Reshaping a Nanobody Against a Barstar Domain Protein

The surface this nanobody covers is mostly helical, with a short loop and an adjoining strand, and it mixes hydrophobic side chains with several polar ones. It belongs to a barstar (barnase inhibitor) domain-containing protein from Erysipelotrichaceae.

Target sequence: MKRMIELDPEKIRDKTSMSEYMTQTFFPDQRITNLDALRDSLSELEDDTAIVLTPAAVHAICQNPYAYKVLMVLGKSAEENPHLRIQFRNE

Starting nanobody: EVQLLESGGGLVQPGGSLRLSCAASGRISNTPMMAWFRQAPGKERELVSEIKVFNLKNYADSVKGRFTISRDNSKNTLYLQMNSLKPEDTAVYYCNALILIDGQIIQYWGQGTLVTVSS

Backbone model:
Amino acid sequence: MKRMIELDPEKIRDKTSMSEYMTQTFFPDQRITNLDALRDSLSELEDDTAIVLTPAAVHAICQNPYAYKVLMVLGKSAEENPHLRIQFRNE
Amino acid sequence: EVQLLESGGGLVQPGGSLRLSCAASGRISNTPMMAWFRQAPGKERELVSEIKVFNLKNYADSVKGRFTISRDNSKNTLYLQMNSLKPEDTAVYYCNALILIDGQIIQYWGQGTLVTVSS
């Protein structure tokens, strides 16, 4: 596994935070401006990457509509790109 | 409008089993969480089990190893398989869901189904 990144639920609660977070964390040479751009960039990711979720992070994400949409994009991208996976960490 | 309808409750002897179902009606595209709660007479409602995104499951300590939560997304139905039932499992069991609708997450409750475990 080349990268393991623990997802910060506070960084994906809105479009501006998500855009900054995803650019800085995954795509420093790009500007991720919306969920469609995020999905496109994730589909082209070639470095093996695991997005790590804790139970607390999942709980927080499930309470925020935008964060939940971000999580769904990540989940669908992981199904479609073998270099990307979602990994759950025990409490 | 979304409605949750529980079924499968009844009277059963200690050590017996029941399977609860919760059918969701209406247009449901995304459910961040579905759960079973129960309320025994004179007690506060308590979480029994929940299932979240990516099939993440959680159980109250009192039911671990005996109850199994599951859902069928194609039927929008939540299940609770209850094995090795004890008199202390007697309660009204409620279905609960968080549902994404029109950019909002809205909580829904069913009307409940009674489970009685008695010798």

All structures and changes in binding described here are computed, not measured. Residues are numbered sequentially along each chain, not by an antibody scheme. Mutations are always in the nanobody, and each mutant is built on and compared with the reference, the best design so far.

In the starting reference, CDR1 lies against the target's Cys62 and Tyr68. CDR2 reaches from Val58 across Leu71 and Met72 to the strand residues Ile86 and Phe88, while CDR3 covers Gln63, Asn64, Pro65 and part of Tyr68.

The mutant p.Pro32Leu/p.Phe54Trp/p.Leu100Ile is predicted to bind worse. In the reference, Phe54 of CDR2 rests on the target's Leu71, Gly75, Ile86 and Phe88, where tryptophan may be too bulky. The mutant has no reliable pose, however, so its contacts are unknown, and explanations in such cases are conjecture.

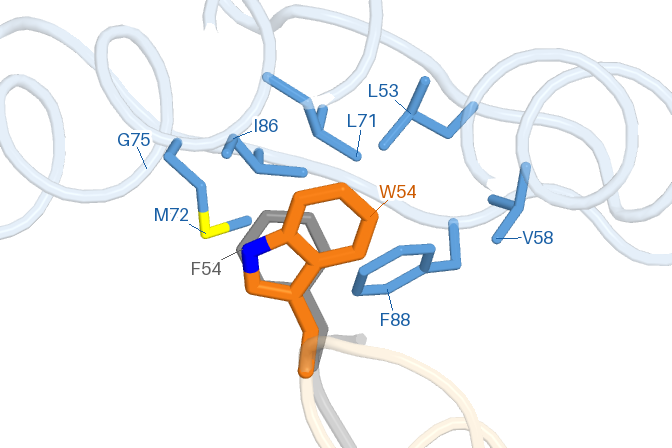
The p.Phe54Trp mutation overlaid on the reference pose near target Leu71, Ile86 and Phe88, with the old side chain gray, the new one orange and target residues blue. Each close-up shows one of several predicted models, with close polar atoms joined by dashes; only those that persist from model to model count as bonds in the text.

With p.Pro32Gln/p.Leu100Phe/p.Gly103Ile, the nanobody is a poorer predicted binder. Pro32 of CDR1 normally lies against the target's Cys62 and Tyr68, and glutamine replaces its compact ring with a flexible polar chain. Without a dependable model, that change cannot be separated from the two in CDR3.

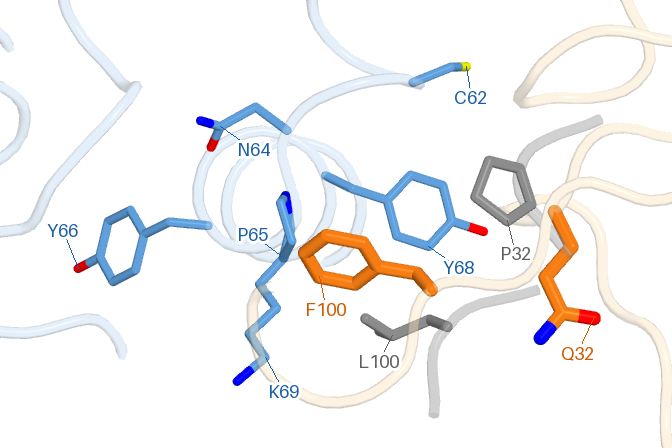
Overlay of p.Leu100Phe and p.Pro32Gln beside target Cys62, Pro65 and Tyr68.

The combination p.Phe54Ile/p.Leu56Ile/p.Gly103Met is inferior by the score, and its placement is uncertain. Phe54 and Leu56 both meet the target's Phe88 in the reference. Isoleucine keeps them hydrophobic, but may not match the reach of the ring at 54.

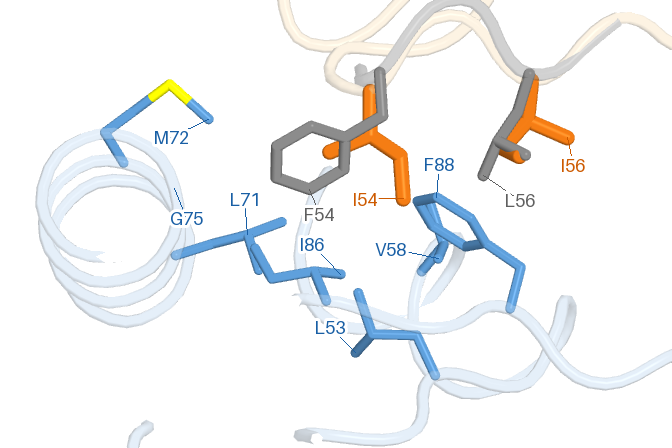
Overlay of p.Phe54Ile and p.Leu56Ile near target Val58, Leu71 and Phe88.

A weaker binder is expected from p.Leu56Phe/p.Gly103Leu/p.Ile105Leu. The reference's Ile105 covers the target's Gln63, Asn64 and Pro65, which Gly103 only grazes. All three replacements are hydrophobic, but no trustworthy pose shows what they touch.

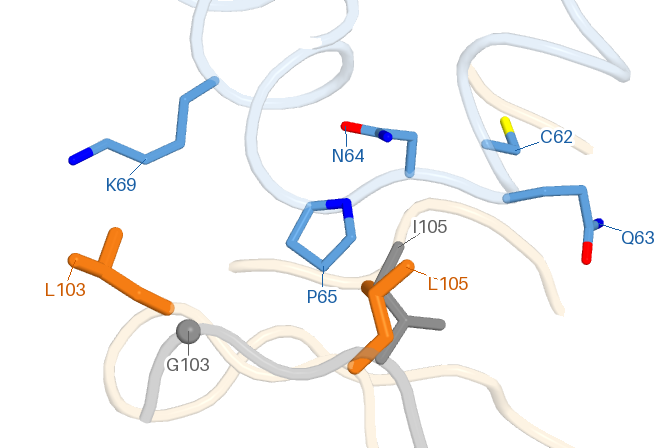
The p.Ile105Leu and p.Gly103Leu mutations with target Gln63, Asn64, Pro65 and Lys69.

The mutant p.Phe54Asp/p.Leu98Arg/p.Gly103Lys is predicted to bind far worse. No pose is established, but aspartate at 54 would bring a charge into a hydrophobic patch, where shedding water is costly. The two added positive charges in CDR3 may also contribute.

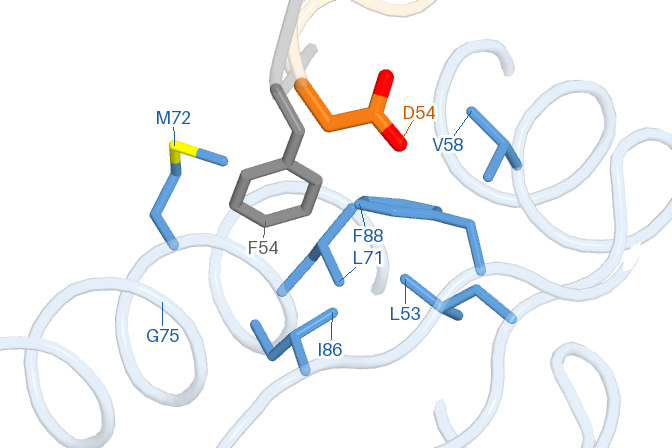
Overlay of p.Phe54Asp among target Leu71, Ile86 and Phe88.

The score also finds p.Asn30Met/p.Pro32Leu/p.Phe54Thr inferior. Asn30 and Pro32 both border the target's Tyr68 in the reference, and threonine would cover less surface than Phe54. Lost packing is plausible, though the mutant's position is unresolved.

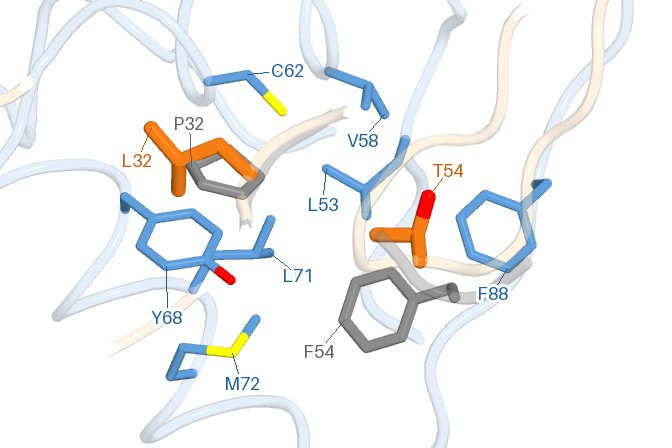
Overlay of p.Phe54Thr and p.Pro32Leu near target Tyr68, Leu71 and Phe88.

For p.Pro32Gly/p.Lys52Glu/p.Ile105Val, predicted binding is worse. Glycine and valine remove carbon from existing contacts, and glutamate reverses the charge of Lys52, which lies against the target's Val58. The model is too uncertain to tell these effects apart.

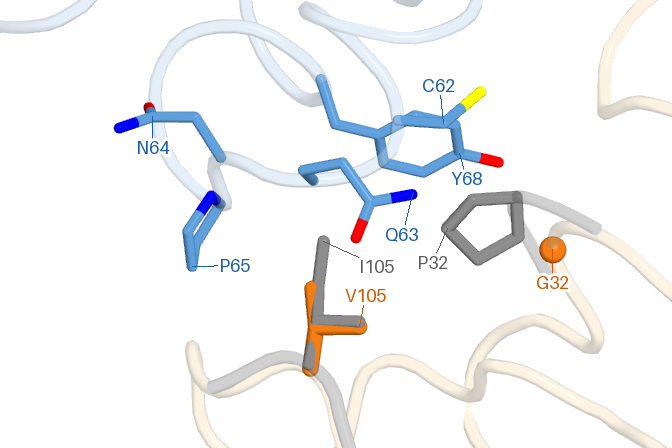
Overlay of p.Ile105Val and p.Pro32Gly beside target Cys62, Pro65 and Tyr68.

The mutant p.Thr31Ala/p.Gly103Ser/p.Ile105Tyr is a poorer predicted binder. Thr31 and Gly103 make only glancing contact in the reference, so suspicion falls on the large ring replacing Ile105, although there is no firm pose to confirm it.

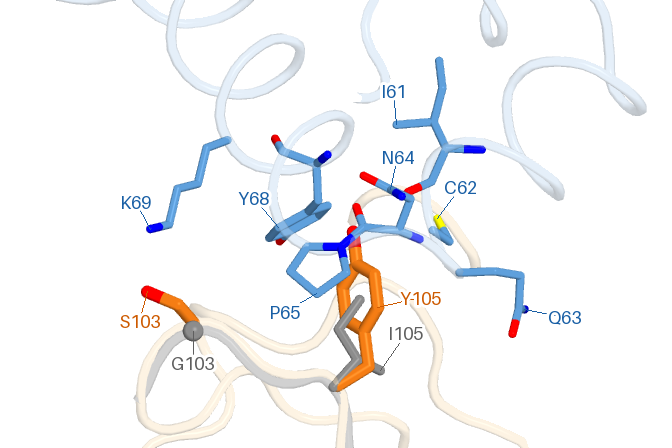
Overlay of p.Ile105Tyr and p.Gly103Ser around target Gln63, Asn64 and Pro65.

Combining p.Pro32Gly/p.Leu56Ile/p.Leu100Val gives what is expected to be a much weaker binder. Pro32 and Leu100 both lean on the target's Tyr68, and shrinking them together may leave its ring poorly covered. The mutant cannot be placed reliably.

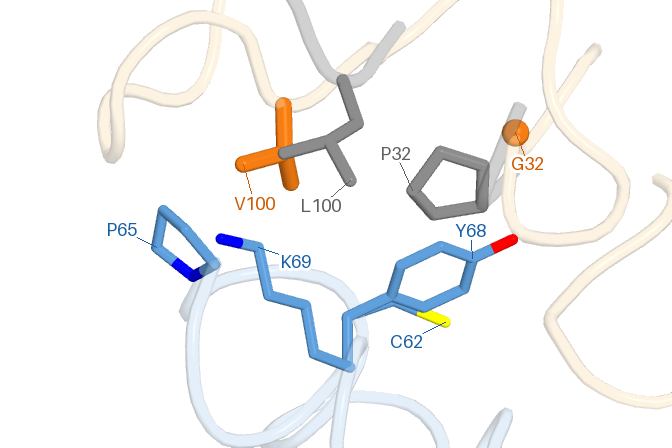
Overlay of p.Leu100Val and p.Pro32Gly near target Cys62, Pro65 and Tyr68.

The mutant p.Pro32Met/p.Phe54Ile/p.Gly103Tyr is predicted to bind worse, with no settled pose. It gives up the rings at both 32 and 54, which suggests that hydrophobicity alone may not substitute for their shapes.

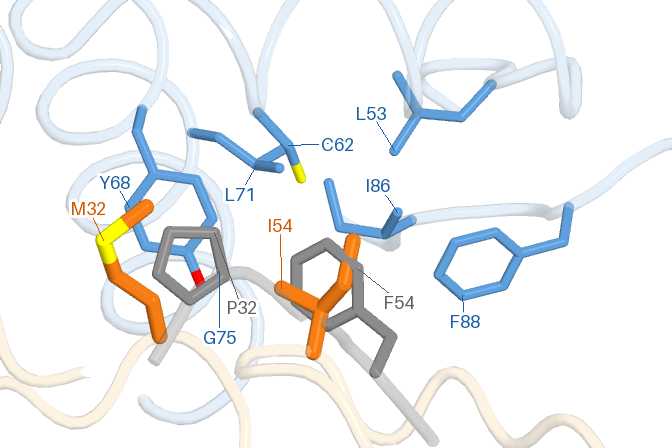
The p.Phe54Ile and p.Pro32Met mutations with target Tyr68, Leu71 and Phe88.

By the score, p.Pro32Val/p.Val53Thr/p.Ile105His is far inferior. Val53 sits centrally in the reference, against the target's Cys62, Tyr68, Leu71 and Met72. Threonine has a similar shape but might bury an unpaired hydroxyl, a possibility the uncertain model cannot test.

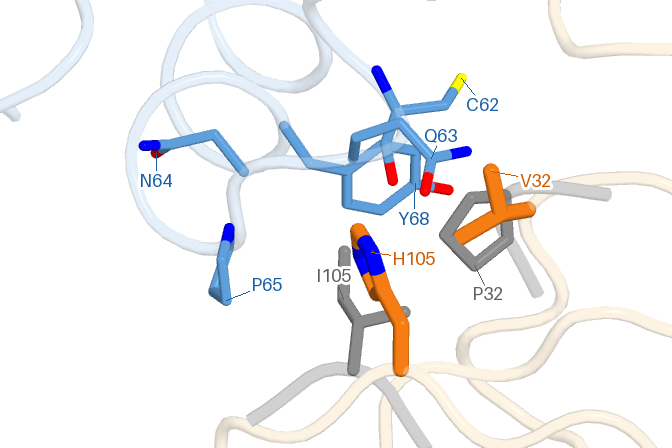
The p.Ile105His and p.Pro32Val mutations with target Cys62, Pro65 and Tyr68.

A poorer predicted binder results from p.Thr31Ile/p.Pro32Phe/p.Gly103Met. Its contacts are undetermined, but enlarging two neighboring CDR1 residues could crowd the target's Tyr68, and losing proline could loosen the loop.

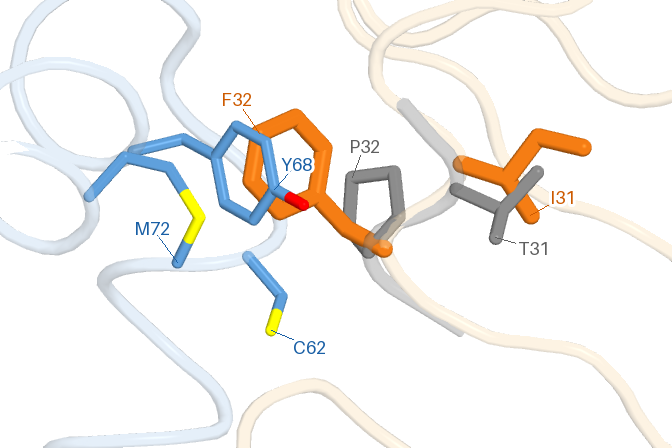
Overlay of p.Pro32Phe and p.Thr31Ile beside target Cys62, Tyr68 and Met72.

The mutant p.Asn30Gly/p.Pro32Asp/p.Phe54Tyr is expected to be a weaker binder, and it lacks a convincing pose. Glycine removes a side chain that touches the target's Tyr68, while the other two mutations add polar groups at largely nonpolar contacts.

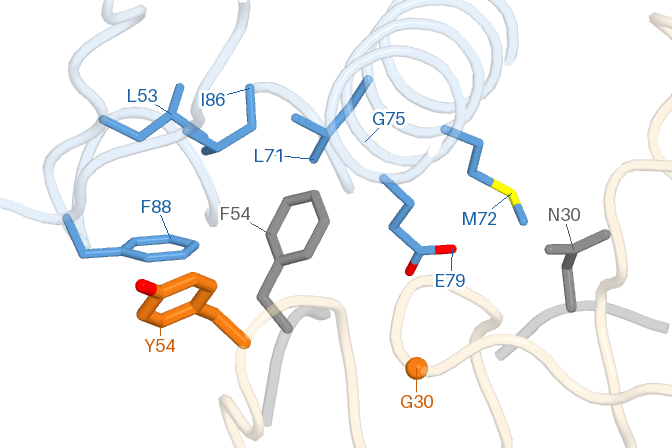
The p.Phe54Tyr and p.Asn30Gly mutations with target Leu71, Met72 and Phe88.

Predicted binding is far worse for p.Asn30Arg/p.Leu100Tyr/p.Ile105Met. These mutations lengthen side chains that meet the target's Tyr68 or Pro65, and arginine adds positive charge near a helix carrying Lys69. With no secure pose, the cause remains open.

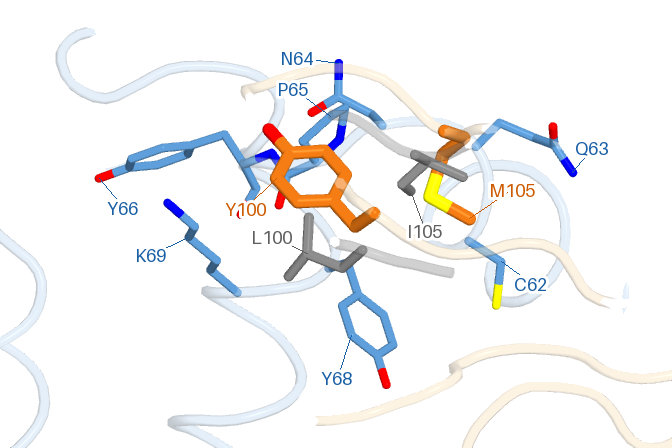
Overlay of p.Ile105Met and p.Leu100Tyr near target Pro65, Tyr68 and Lys69.

The mutant p.Asn30Asp/p.Gly103Asp/p.Gln104Glu is predicted to bind better and becomes the reference. Asp30 keeps asparagine's packing against the target's Tyr68 and adds a hydrogen bond to it. Where Gly103 only brushed the target's Pro65, Asp103 forms a salt bridge with Lys69. Glu104, like the glutamine before it, scarcely reaches the target, and the unchanged Phe54 gains contact with the target's Met72. The gain probably reflects carboxylates finding suitable partners, though no mutation is tested alone.

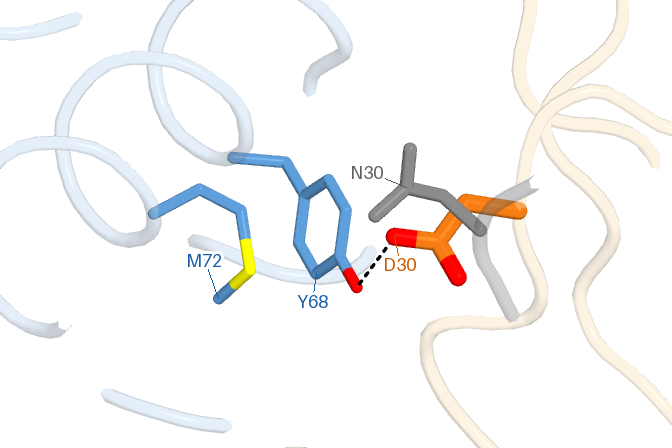
The p.Asn30Asp mutation with target Tyr68 and Met72.

Against this reference, p.Met33Leu/p.Leu56Val/p.Ile105Leu is a much poorer predicted binder, with no dependable pose. Leu56 and Ile105 touch the target in the reference, whereas Met33 has no steady contact and might instead support the nanobody's own loops. Contacts do not explain so large a loss.

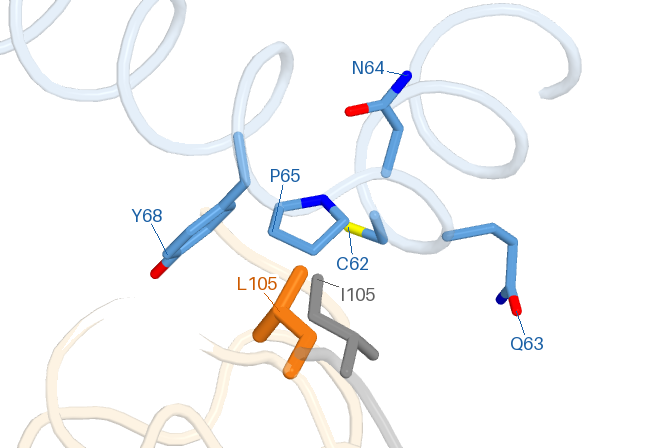
The p.Ile105Leu mutation with target Gln63, Asn64 and Pro65.

The mutant p.Leu56Tyr/p.Leu100Phe/p.Asp103Glu is inferior by the score. Tyr56 keeps the target's Phe88 but trades Val58 for Pro55. Phe100 keeps the target's Tyr68 but trades Pro65 for Lys69, and Ile105 gains contact with Tyr68. Since Glu103 preserves the salt bridge, altered packing is a plausible cause, although the longer acid could carry its own cost.

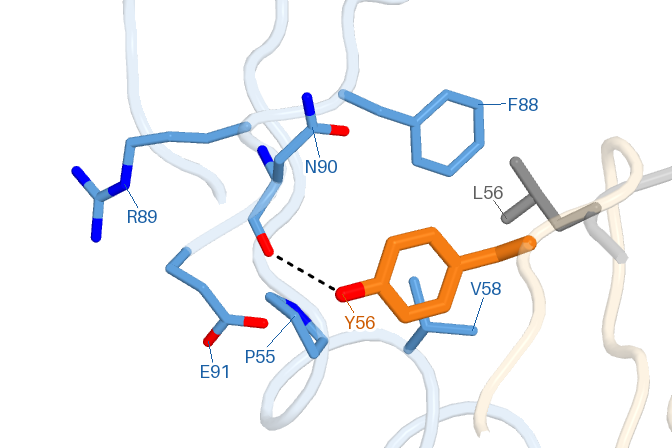
The p.Leu56Tyr mutation with target Pro55, Val58 and Phe88.

With p.Lys52Leu/p.Leu56Val/p.Leu100Phe, the nanobody is expected to be a much stronger binder, and this mutant becomes the reference. Lys52 packed only against the target's Val58, whereas Leu52 also reaches His59 and Cys62. Val56 adds the target's Pro55 to Val58 and Phe88, and Phe100 adds Gln63 and Asn64 to Pro65 and Tyr68. The nanobody's Glu50 now packs against and hydrogen bonds to His59, and its Val53 picks up Cys62, although Asp30 loses its hold on Tyr68.

Removing the lysine charge may let CDR2 settle more closely. Val56 and Phe100 have each appeared in inferior mutants, so Leu52 is an attractive explanation, but only the combination is shown to help.

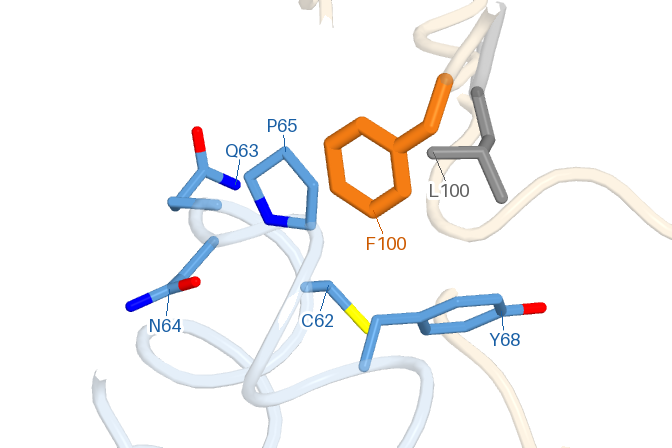
The p.Leu100Phe mutation with target Gln63, Asn64, Pro65 and Tyr68.

The mutant p.Asn58Ile/p.Ile99Val/p.Ile105Leu is superior by the score and is kept. The nanobody's Asn58 only skimmed the target's Pro55 and His59, while Ile58 packs against Pro55, a natural partner for a nonpolar side chain. Position 99 has no steady contact before or after. Leu105 covers the target's Gln63, Asn64 and Pro65, where Ile105 had retained only Pro65. Phe100 gives up Gln63 and Asn64 and gains Lys69, Val53 loses Cys62, and Asp30 recovers its packing and hydrogen bond with Tyr68. Leu105 also occurs in two inferior mutants, so any benefit probably depends on its surroundings.

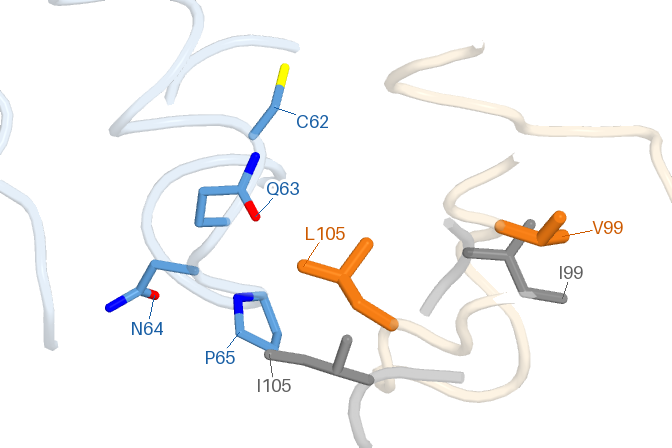
The p.Ile105Leu and p.Ile99Val mutations with target Gln63, Asn64 and Pro65.

This last reference is the best design overall. It has a confidently modelled interface and is predicted to bind far better than the start. It carries p.Asn30Asp/p.Lys52Leu/p.Leu56Val/p.Asn58Ile/p.Ile99Val/p.Leu100Phe/p.Gly103Asp/p.Gln104Glu/p.Ile105Leu.

Final nanobody: EVQLLESGGGLVQPGGSLRLSCAASGRISDTPMMAWFRQAPGKERELVSEILVFNVKIYADSVKGRFTISRDNSKNTLYLQMNSLKPEDTAVYYCNALVFIDDELIQYWGQGTLVTVSS

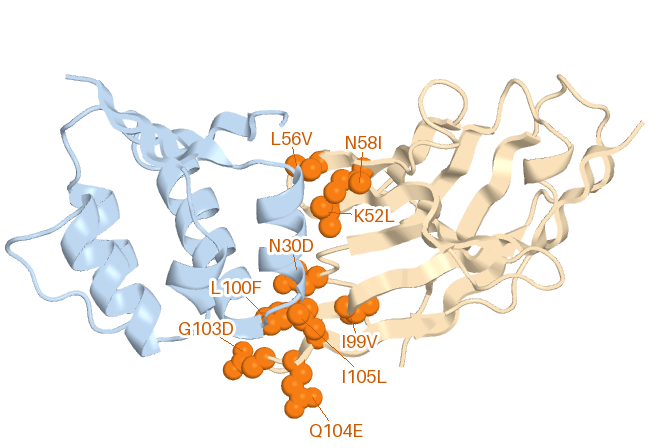
The whole final complex, with the target pale blue, the nanobody pale orange and side chains that differ from the start as orange spheres.

For this target, the predictions favor a hydrophobic CDR2. Phe54 covers the target's patch of Leu71, Met72, Gly75, Ile86 and Phe88, with Val53 beside it on Tyr68 and Met72. Aliphatic residues at nanobody positions 52, 56 and 58 extend that cover over the target's Pro55, Val58, His59 and Cys62. The nanobody's Pro32 and Phe100 both rest on the target's Tyr68, and Leu105 lies over Gln63 to Pro65. Acidic side chains are favored where they find partners: nanobody Asp30 with target Tyr68, Glu50 with His59, and Asp103 with Lys69.

The predictions argue against replacing the nanobody's Pro32 or Phe54, making position 53 polar, enlarging position 56 to an aromatic ring, or adding positive charge at 30, 98 or 103. Every mutant with such a change is inferior by the score, but each carries other mutations too, so these cautions are inferences from combinations.